A tyrosine lay in the middle of this site, on a strand of the target, with more aromatic rings beside it, acidic residues around the edge and a partly hydrophobic helix alongside. The target was a SitI3 family protein from Archangiaceae, and the binder was a 64-residue helical minibinder.

Target sequence: MSLDYEFCVASDSDPQDVLNLVMAELGLTVKISRSADGNYEDVVGPGFLAYAYSMPSPVRMLYKESLDIEPKLAVHFTLSYDPVPGEWQKAVASMLRGVLAVVREEQGDAVLVFNGDYVLLLRREGHLVLDGNSGLWNPERLSLVAMPYTLEKLPTM

Starting binder: NRLIRKRIKYIKEIMENYPISKELREKFEEIIKARDFKSAREFHKELIKLLKEIEKEVEELKKQ

Predicted complex (target, then binder):
């Protein structure tokens, strides 16, 4: 069973460069970086697989309609559901470290969505909001943020 | 997976509202038929590729 998170940001960067930033935050170097012919090469992280892509307009419109943001690229994370809860929690923390590194480095609107519905992080017009309802943002994870934010109930997509 | 279901639903809505080519409609059907032979991650990648092709056709239609 897999858990899917999608991080999206309004950025003119090459999606692969954003993925490289995620992996560099985790102390990893992406061995092969390619964007030829539109292939989406998976990168292995701590307890997750990730790939990045430029968002086609139909995908961007979903975010525009639901959240009034227009991201241009995405990093898709696939985490394995593990019956050993500590391993899953470590994978989530690692993903959040990578996501937050991009949020700090990029200026545009951004969003992290779980399973296509649940908004966990939203930056709109320079205001970073973290979901206060899900329990994702415990004190340890909040300490990773290292920038101004509010905790609020975020809309469902 | 709700992300995948939402992407499929959106493609269907585009297919209903735009005269998308027969070639892309057939490709969508092939992707859906192959769903059980792919991981959710691989399937999602195929949907994104198709959406990029649909984007090109929609842009061409808007020029007319």
């Amino acid at each position: 069973m897999s858990l899917d998170y999608e991080f999206c940001v309004a950025s003119d960067s090459d999606p692969q460069d954003v993925l490289n930033l995620v992996m560099a935050e985790l102390g990893l170097t992406v061995k092969i970086s390619r964007s030829a012919d539109g292939n989406y090469e998976d990168v292995v992280g701590p307890g997750f697989l990730a790939y990045a892509y430029s968002m086609p307009s139909p995908v961007r419109m979903l975010y525009k309609e639901s959240l009034d943001i227009e991201p241009k690229l995405a990093v898709h994370f696939t985490l394995s559901y593990d019956p050993v809860p500590g391993e899953w929690q470590k994978a989530v923390a690692s993903m959040l470290r990578g996501v937050l590194a991009v949020v700090r480095e990029e200026q545009g609107d951004a969003v992290l969505v779980f399973n296509g519905d649940y908004v966990l992080l939203l930056r709109r017009e320079g205001h970073l909001v973290l979901d206060g309802n899900s329990g994702l943002w415990n004190p340890e994870r909040l300490s990773l943020v290292a920038m101004p934010y509010t905790l609020e109930k975020l809309p469902t997509m | 997976n709700r992300l995948i279901r939402k992407r499929i639903k959106y493609i269907k809505e585009i297919m209903e509202n735009y005269p998308i080519s027969k070639e892309l409609r057939e490709k969508f059907e092939e992707i859906i038929k192959a769903r059980d032979f792919k991981s959710a991650r691989e399937f999602h990648k195929e949907l994104i590729k198709l959406l990029k092709e649909i984007e090109k056709e929609v842009e061409e239609l808007k020029k007319q």

That tyrosine was Tyr53, and the binder approached it with its first and third helices. Every structure here was computed, and every gain, loss or tie was an estimate rather than a measurement. Each design was built on, and compared with, the best one so far, which I call the reference.

I48W ranked worse than the starting design. The binder's Ile48, on helix 3, had rested against the target's Tyr40 and Tyr53, and with tryptophan there the complex could not be modelled reliably. The indole may have been too bulky for that space.

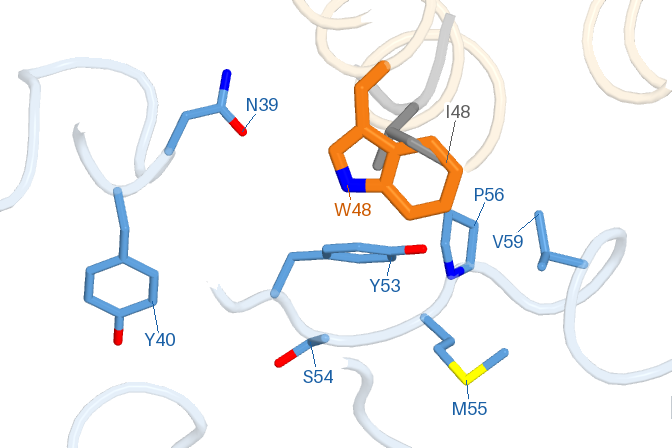
I48W near the target's Tyr40, Tyr53 and Pro56, with the old side chain gray, the new one orange and target residues blue. Dashes in these pictures mark polar contacts in a single prediction; some don't hold up in repeat predictions, and the text doesn't count them.

N1D/K52N came out behind in the prediction. The binder's Asn1 had hydrogen-bonded to the target's Asp4, and its Lys52 to the target's Tyr40 and Ser54. The new binding geometry was uncertain. An acid facing Asp4 or a shortened reach at position 52 could each have been responsible.

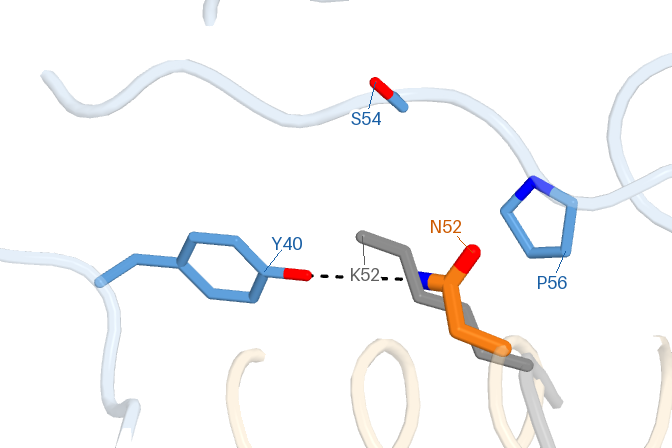
K52N beside the target's Tyr40, Ser54 and Pro56.

With R2Q, the ranking hardly moved. Arg2, on the binder's first helix, had formed a salt bridge with the target's Asp117, whereas glutamine simply lay against Gly116 and Asp117. The charge seemed dispensable, and the starting design remained the reference.

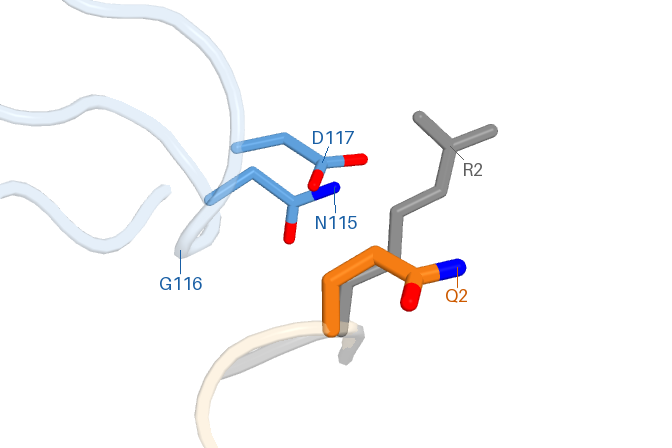
R2Q with the target's Asn115, Gly116 and Asp117.

K6E/R41Q underperformed in silico and gave no dependable placement of the binder. Its Lys6 had paired with the target's Asp117, and its Arg41 with Asp42 while lying across Leu49 and Tyr51. Reversing one charge and removing another probably suited this acidic surface poorly, though their effects could not be separated.

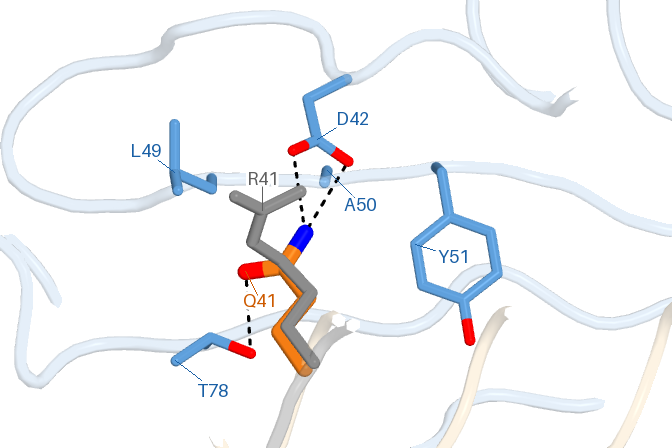
R41Q among the target's Asp42, Leu49, Tyr51 and Thr78.

R2P came out about level and was not kept. Proline gave up the salt bridge but touched the target's Asn115 and Asp117, while the binder's Arg41 gained a hydrogen bond to Thr78. Proline is often tolerated at the start of a helix, and again the arginine looked optional.

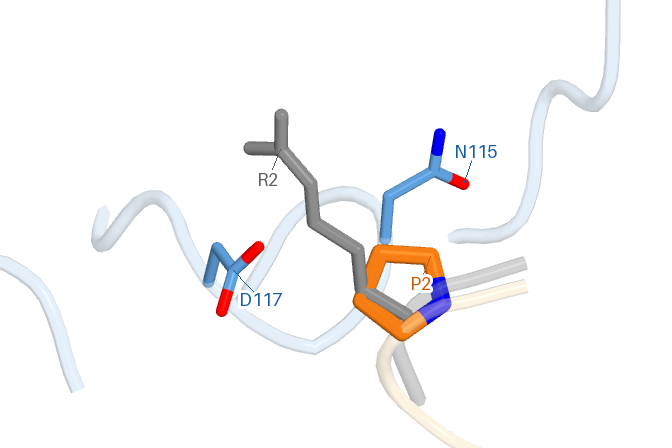
R2P next to the target's Asn115 and Asp117.

A40S/L51I ranked better and became the reference. On the binder's third helix, Ala40 had made no lasting contact, but serine hydrogen-bonded to the target's Ser2 and Asp4. Ile51 kept the leucine's contacts with the target's Pro56 and Pro58 and added Val59. The binder's N-terminal contacts also shifted, with Asn1 moving from Asp4 to the Asn115 backbone. A small hydroxyl by an acid and a branched side chain on a hydrophobic patch both made sense, but neither was tested alone.

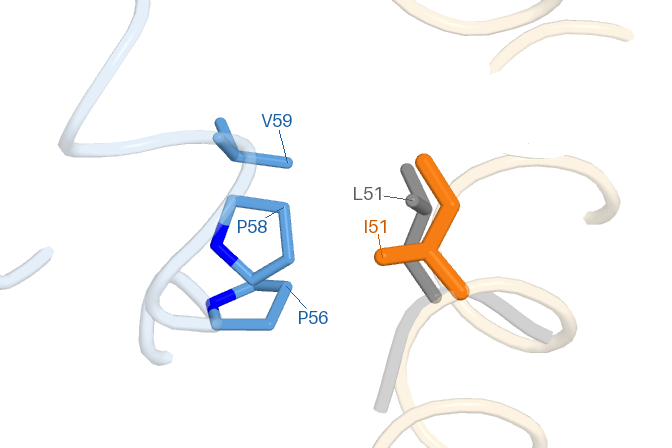
L51I against the target's Pro56, Pro58 and Val59.

For N1H/S40L, the modelled interaction got far weaker, and no convincing arrangement emerged. The binder's Asn1 had been bonded to the target's Asn115 backbone, and its Ser40 to Ser2 and Asp4. Leucine cannot make those side-chain hydrogen bonds and may have crowded a polar spot, although the histidine could also have contributed.

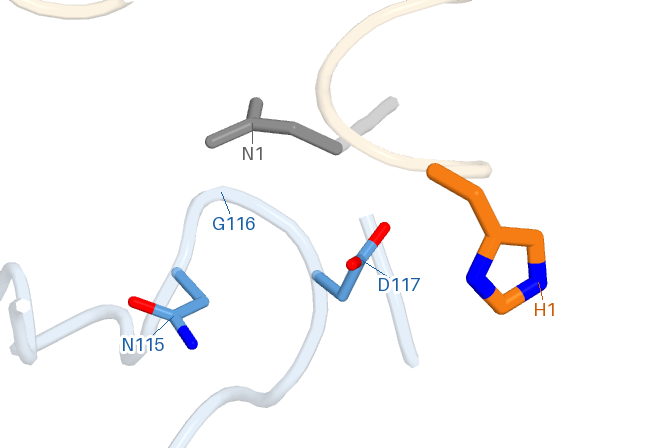
N1H, laid onto the earlier design's pose, by the target's Asn115, Gly116 and Asp117.

N1M/L3I ranked below the reference. The binder's Leu3 had nestled against the target's Leu62, Gly116 and Met157, with a backbone hydrogen bond to Gly116. Branching close to the backbone might have disturbed that fit, and methionine removed the amide of Asn1, but the model was too uncertain to show either effect.

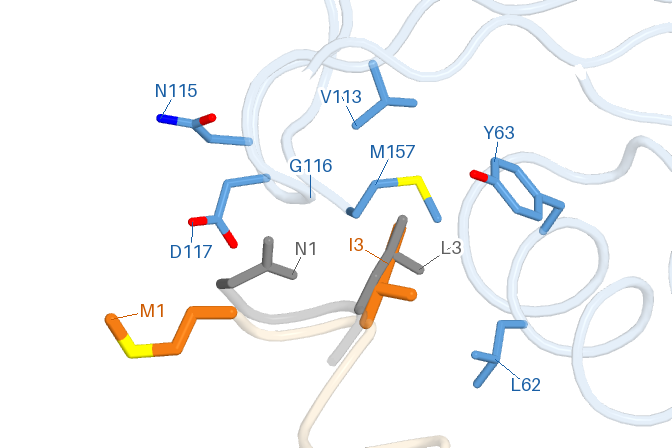
L3I/N1M near the target's Leu62, Asn115, Gly116 and Met157.

Y10R came out ahead in the prediction and was carried forward. Tyr10, on the binder's first helix, had only leaned on the target's Pro58. Arginine kept that contact, hydrogen-bonded to the Pro58 backbone, lay along Leu62 and formed a salt bridge with Glu65. Its long stem and charged tip apparently suited a helix face that ran from hydrophobic to acidic. The binder's Lys6 also regained its bonds to Gly116 and Asp117, while Arg2 lost some of its own.

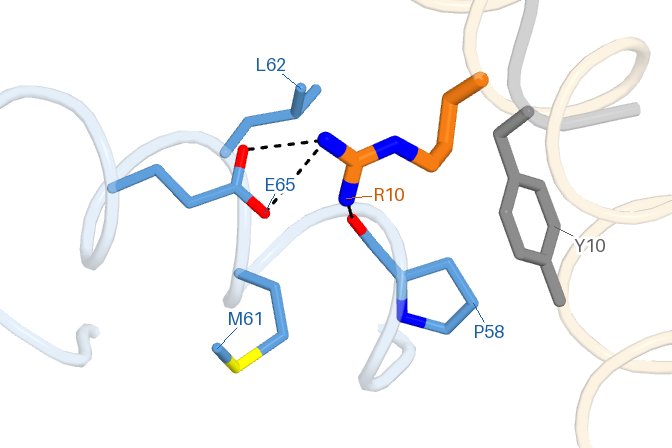
Y10R alongside the target's Pro58, Met61, Leu62 and Glu65.

I48H ranked far worse. The binder's Ile48 had sat on the target's Tyr53, and histidine touched Tyr40, Tyr53 and Pro56 and even hydrogen-bonded to Tyr40, so the contacts alone did not explain the drop. Together with the tryptophan result, it suggested that this position preferred a compact aliphatic side chain to a ring.

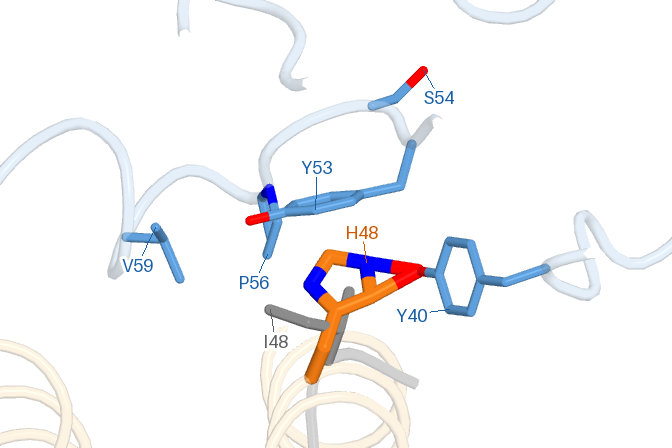
I48H among the target's Tyr40, Tyr53 and Pro56.

L3M outperformed the reference in silico and replaced it. The binder's Leu3 had been touching the target's Gly116, whereas methionine reached Glu6 and His76 on the strands. The flexible, unbranched chain may have fitted the available space more easily, even though the binder's Arg10 lost contact with Pro58.

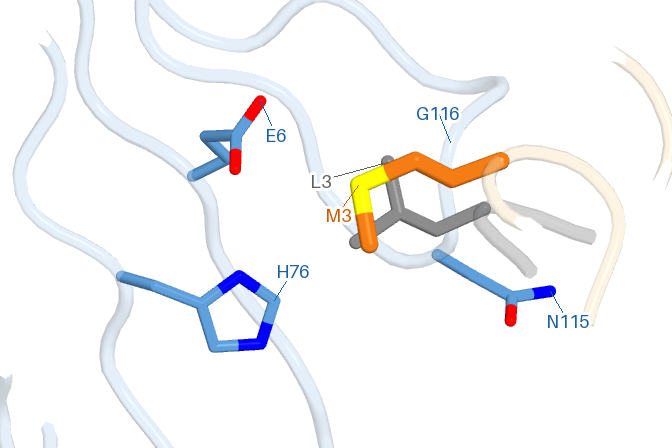
L3M with the target's Glu6, His76, Asn115 and Gly116.

F37R left the ranking essentially unchanged and was dropped. The position lay in a binder loop, and neither phenylalanine nor arginine engaged the target consistently, so the added charge had no evident partner.

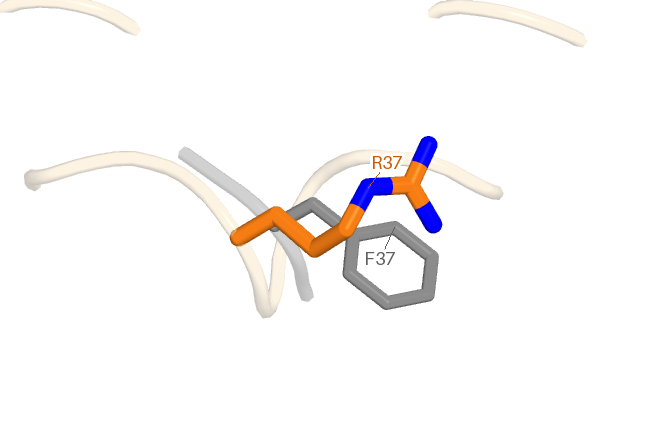
F37R, with no target residue close enough to draw.

K33D also tied with the reference and was not retained. On the binder's second helix, neither residue held a contact with the target, which probably explained why even a charge reversal made so little difference.

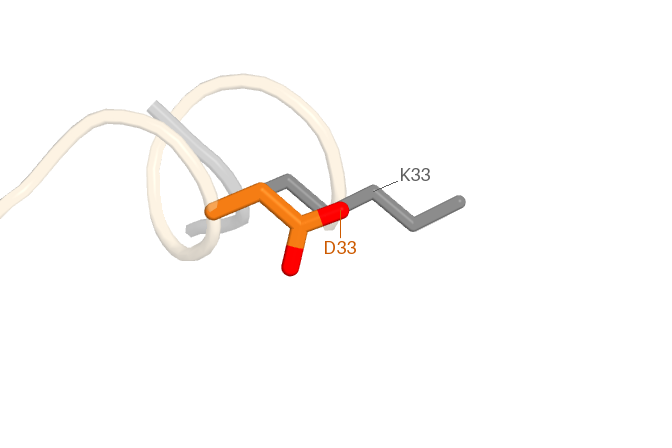
K33D, with no target residue within drawing range.

With N1M alone, the modelled interaction got weaker. At the binder's N-terminus, asparagine had only grazed the target's Asp4 and Asn115, and methionine merely brushed Asn115. Such faint contacts explained little, though the amide had made hydrogen bonds in earlier models that methionine could not offer.

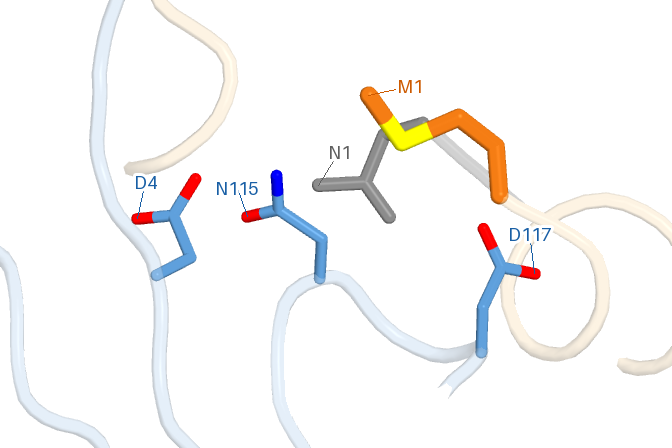
N1M near the target's Asp4, Asn115 and Asp117.

K52Q came out behind in the prediction. Glutamine kept the lysine's hydrogen bond to the target's Ser54 backbone and its contact with Pro56, but lost the bonds to the Tyr40 and Ser54 side chains. The length and charged tip of the binder's Lys52 seemed to matter, consistent with the earlier design carrying asparagine there.

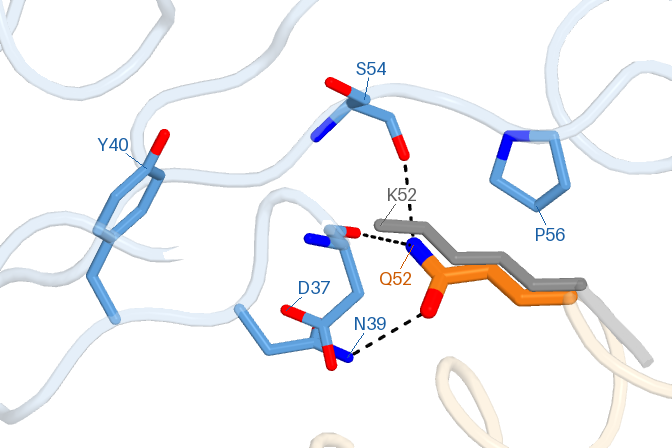
K52Q by the target's Tyr40, Ser54 and Pro56.

R7M/E55D ranked better and became the reference. Arg7, on the binder's first helix, had formed a salt bridge with the target's Glu6 and a hydrogen bond to Tyr53, while methionine settled on Leu62. On helix 3, Glu55 had spanned the target's Pro56, Ser57 and Pro58, and the shorter aspartate touched only Pro58. The binder's Met3 left Glu6 and His76, and its Asn1 and Arg2 recovered hydrogen bonds to Asn115, Asp117 and Thr156. Hydrophobic repacking around Leu62 may have outweighed the lost polar contacts, but neither substitution could be credited alone.

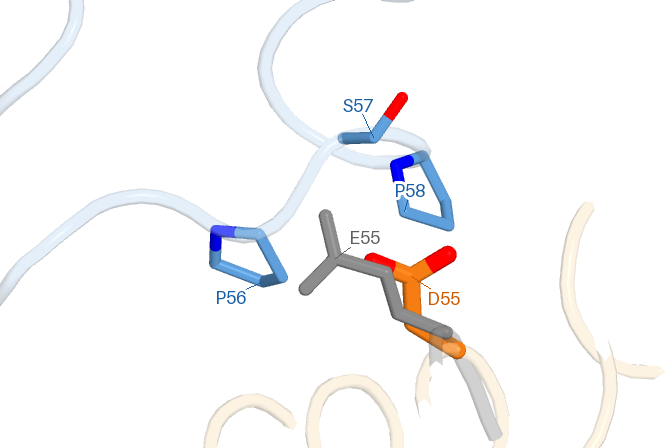
E55D beside the target's Pro56, Ser57 and Pro58.

That design was the best overall. It carried L3M/R7M/Y10R/A40S/L51I/E55D, ranked far better than the start and had a confidently predicted interface.

Final binder: NRMIRKMIKRIKEIMENYPISKELREKFEEIIKARDFKSSREFHKELIKLIKEIDKEVEELKKQ

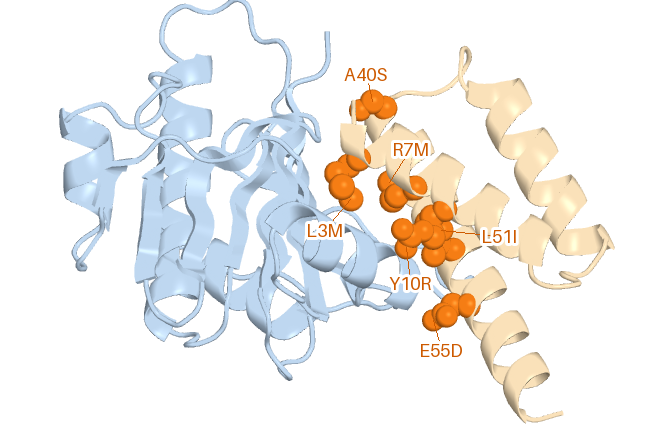
The whole final complex, with the target pale blue, the binder pale orange and the side chains that differ from the start as orange spheres.

On helix 3, the predictions favored a compact aliphatic Ile48 against the target's Tyr40 and Tyr53, and a long, positive Lys52 reaching Tyr40 and Ser54. The binder's Arg41 and Lys45 paired with the target's Asp42, and its His44 sat among Tyr51, Tyr53 and His76, although none of these was varied alone. A small polar Ser40 facing the target's Asp4 and a hydrophobic Ile51 on Pro56, Pro58 and Val59 were favored as a pair.

On helix 1, they favored a flexible, hydrophobic Met3, which ended up against the target's Leu62, Tyr63, Gly116 and Met157, and a long, positive Arg10 reaching Glu65. The binder's Met7 on Leu62 was supported only together with its Asp55 on Pro58. Asparagine was preferred at binder position 1, while positions 2, 33 and 37 tolerated the substitutions tried.

The predictions argued against rings at binder position 48, a shorter neutral side chain at 52 and methionine at 1. Less directly, they also disfavored a bulky hydrophobe at 40 and removing the positive charges at 6 and 41 together, where the binder faced the target's acids.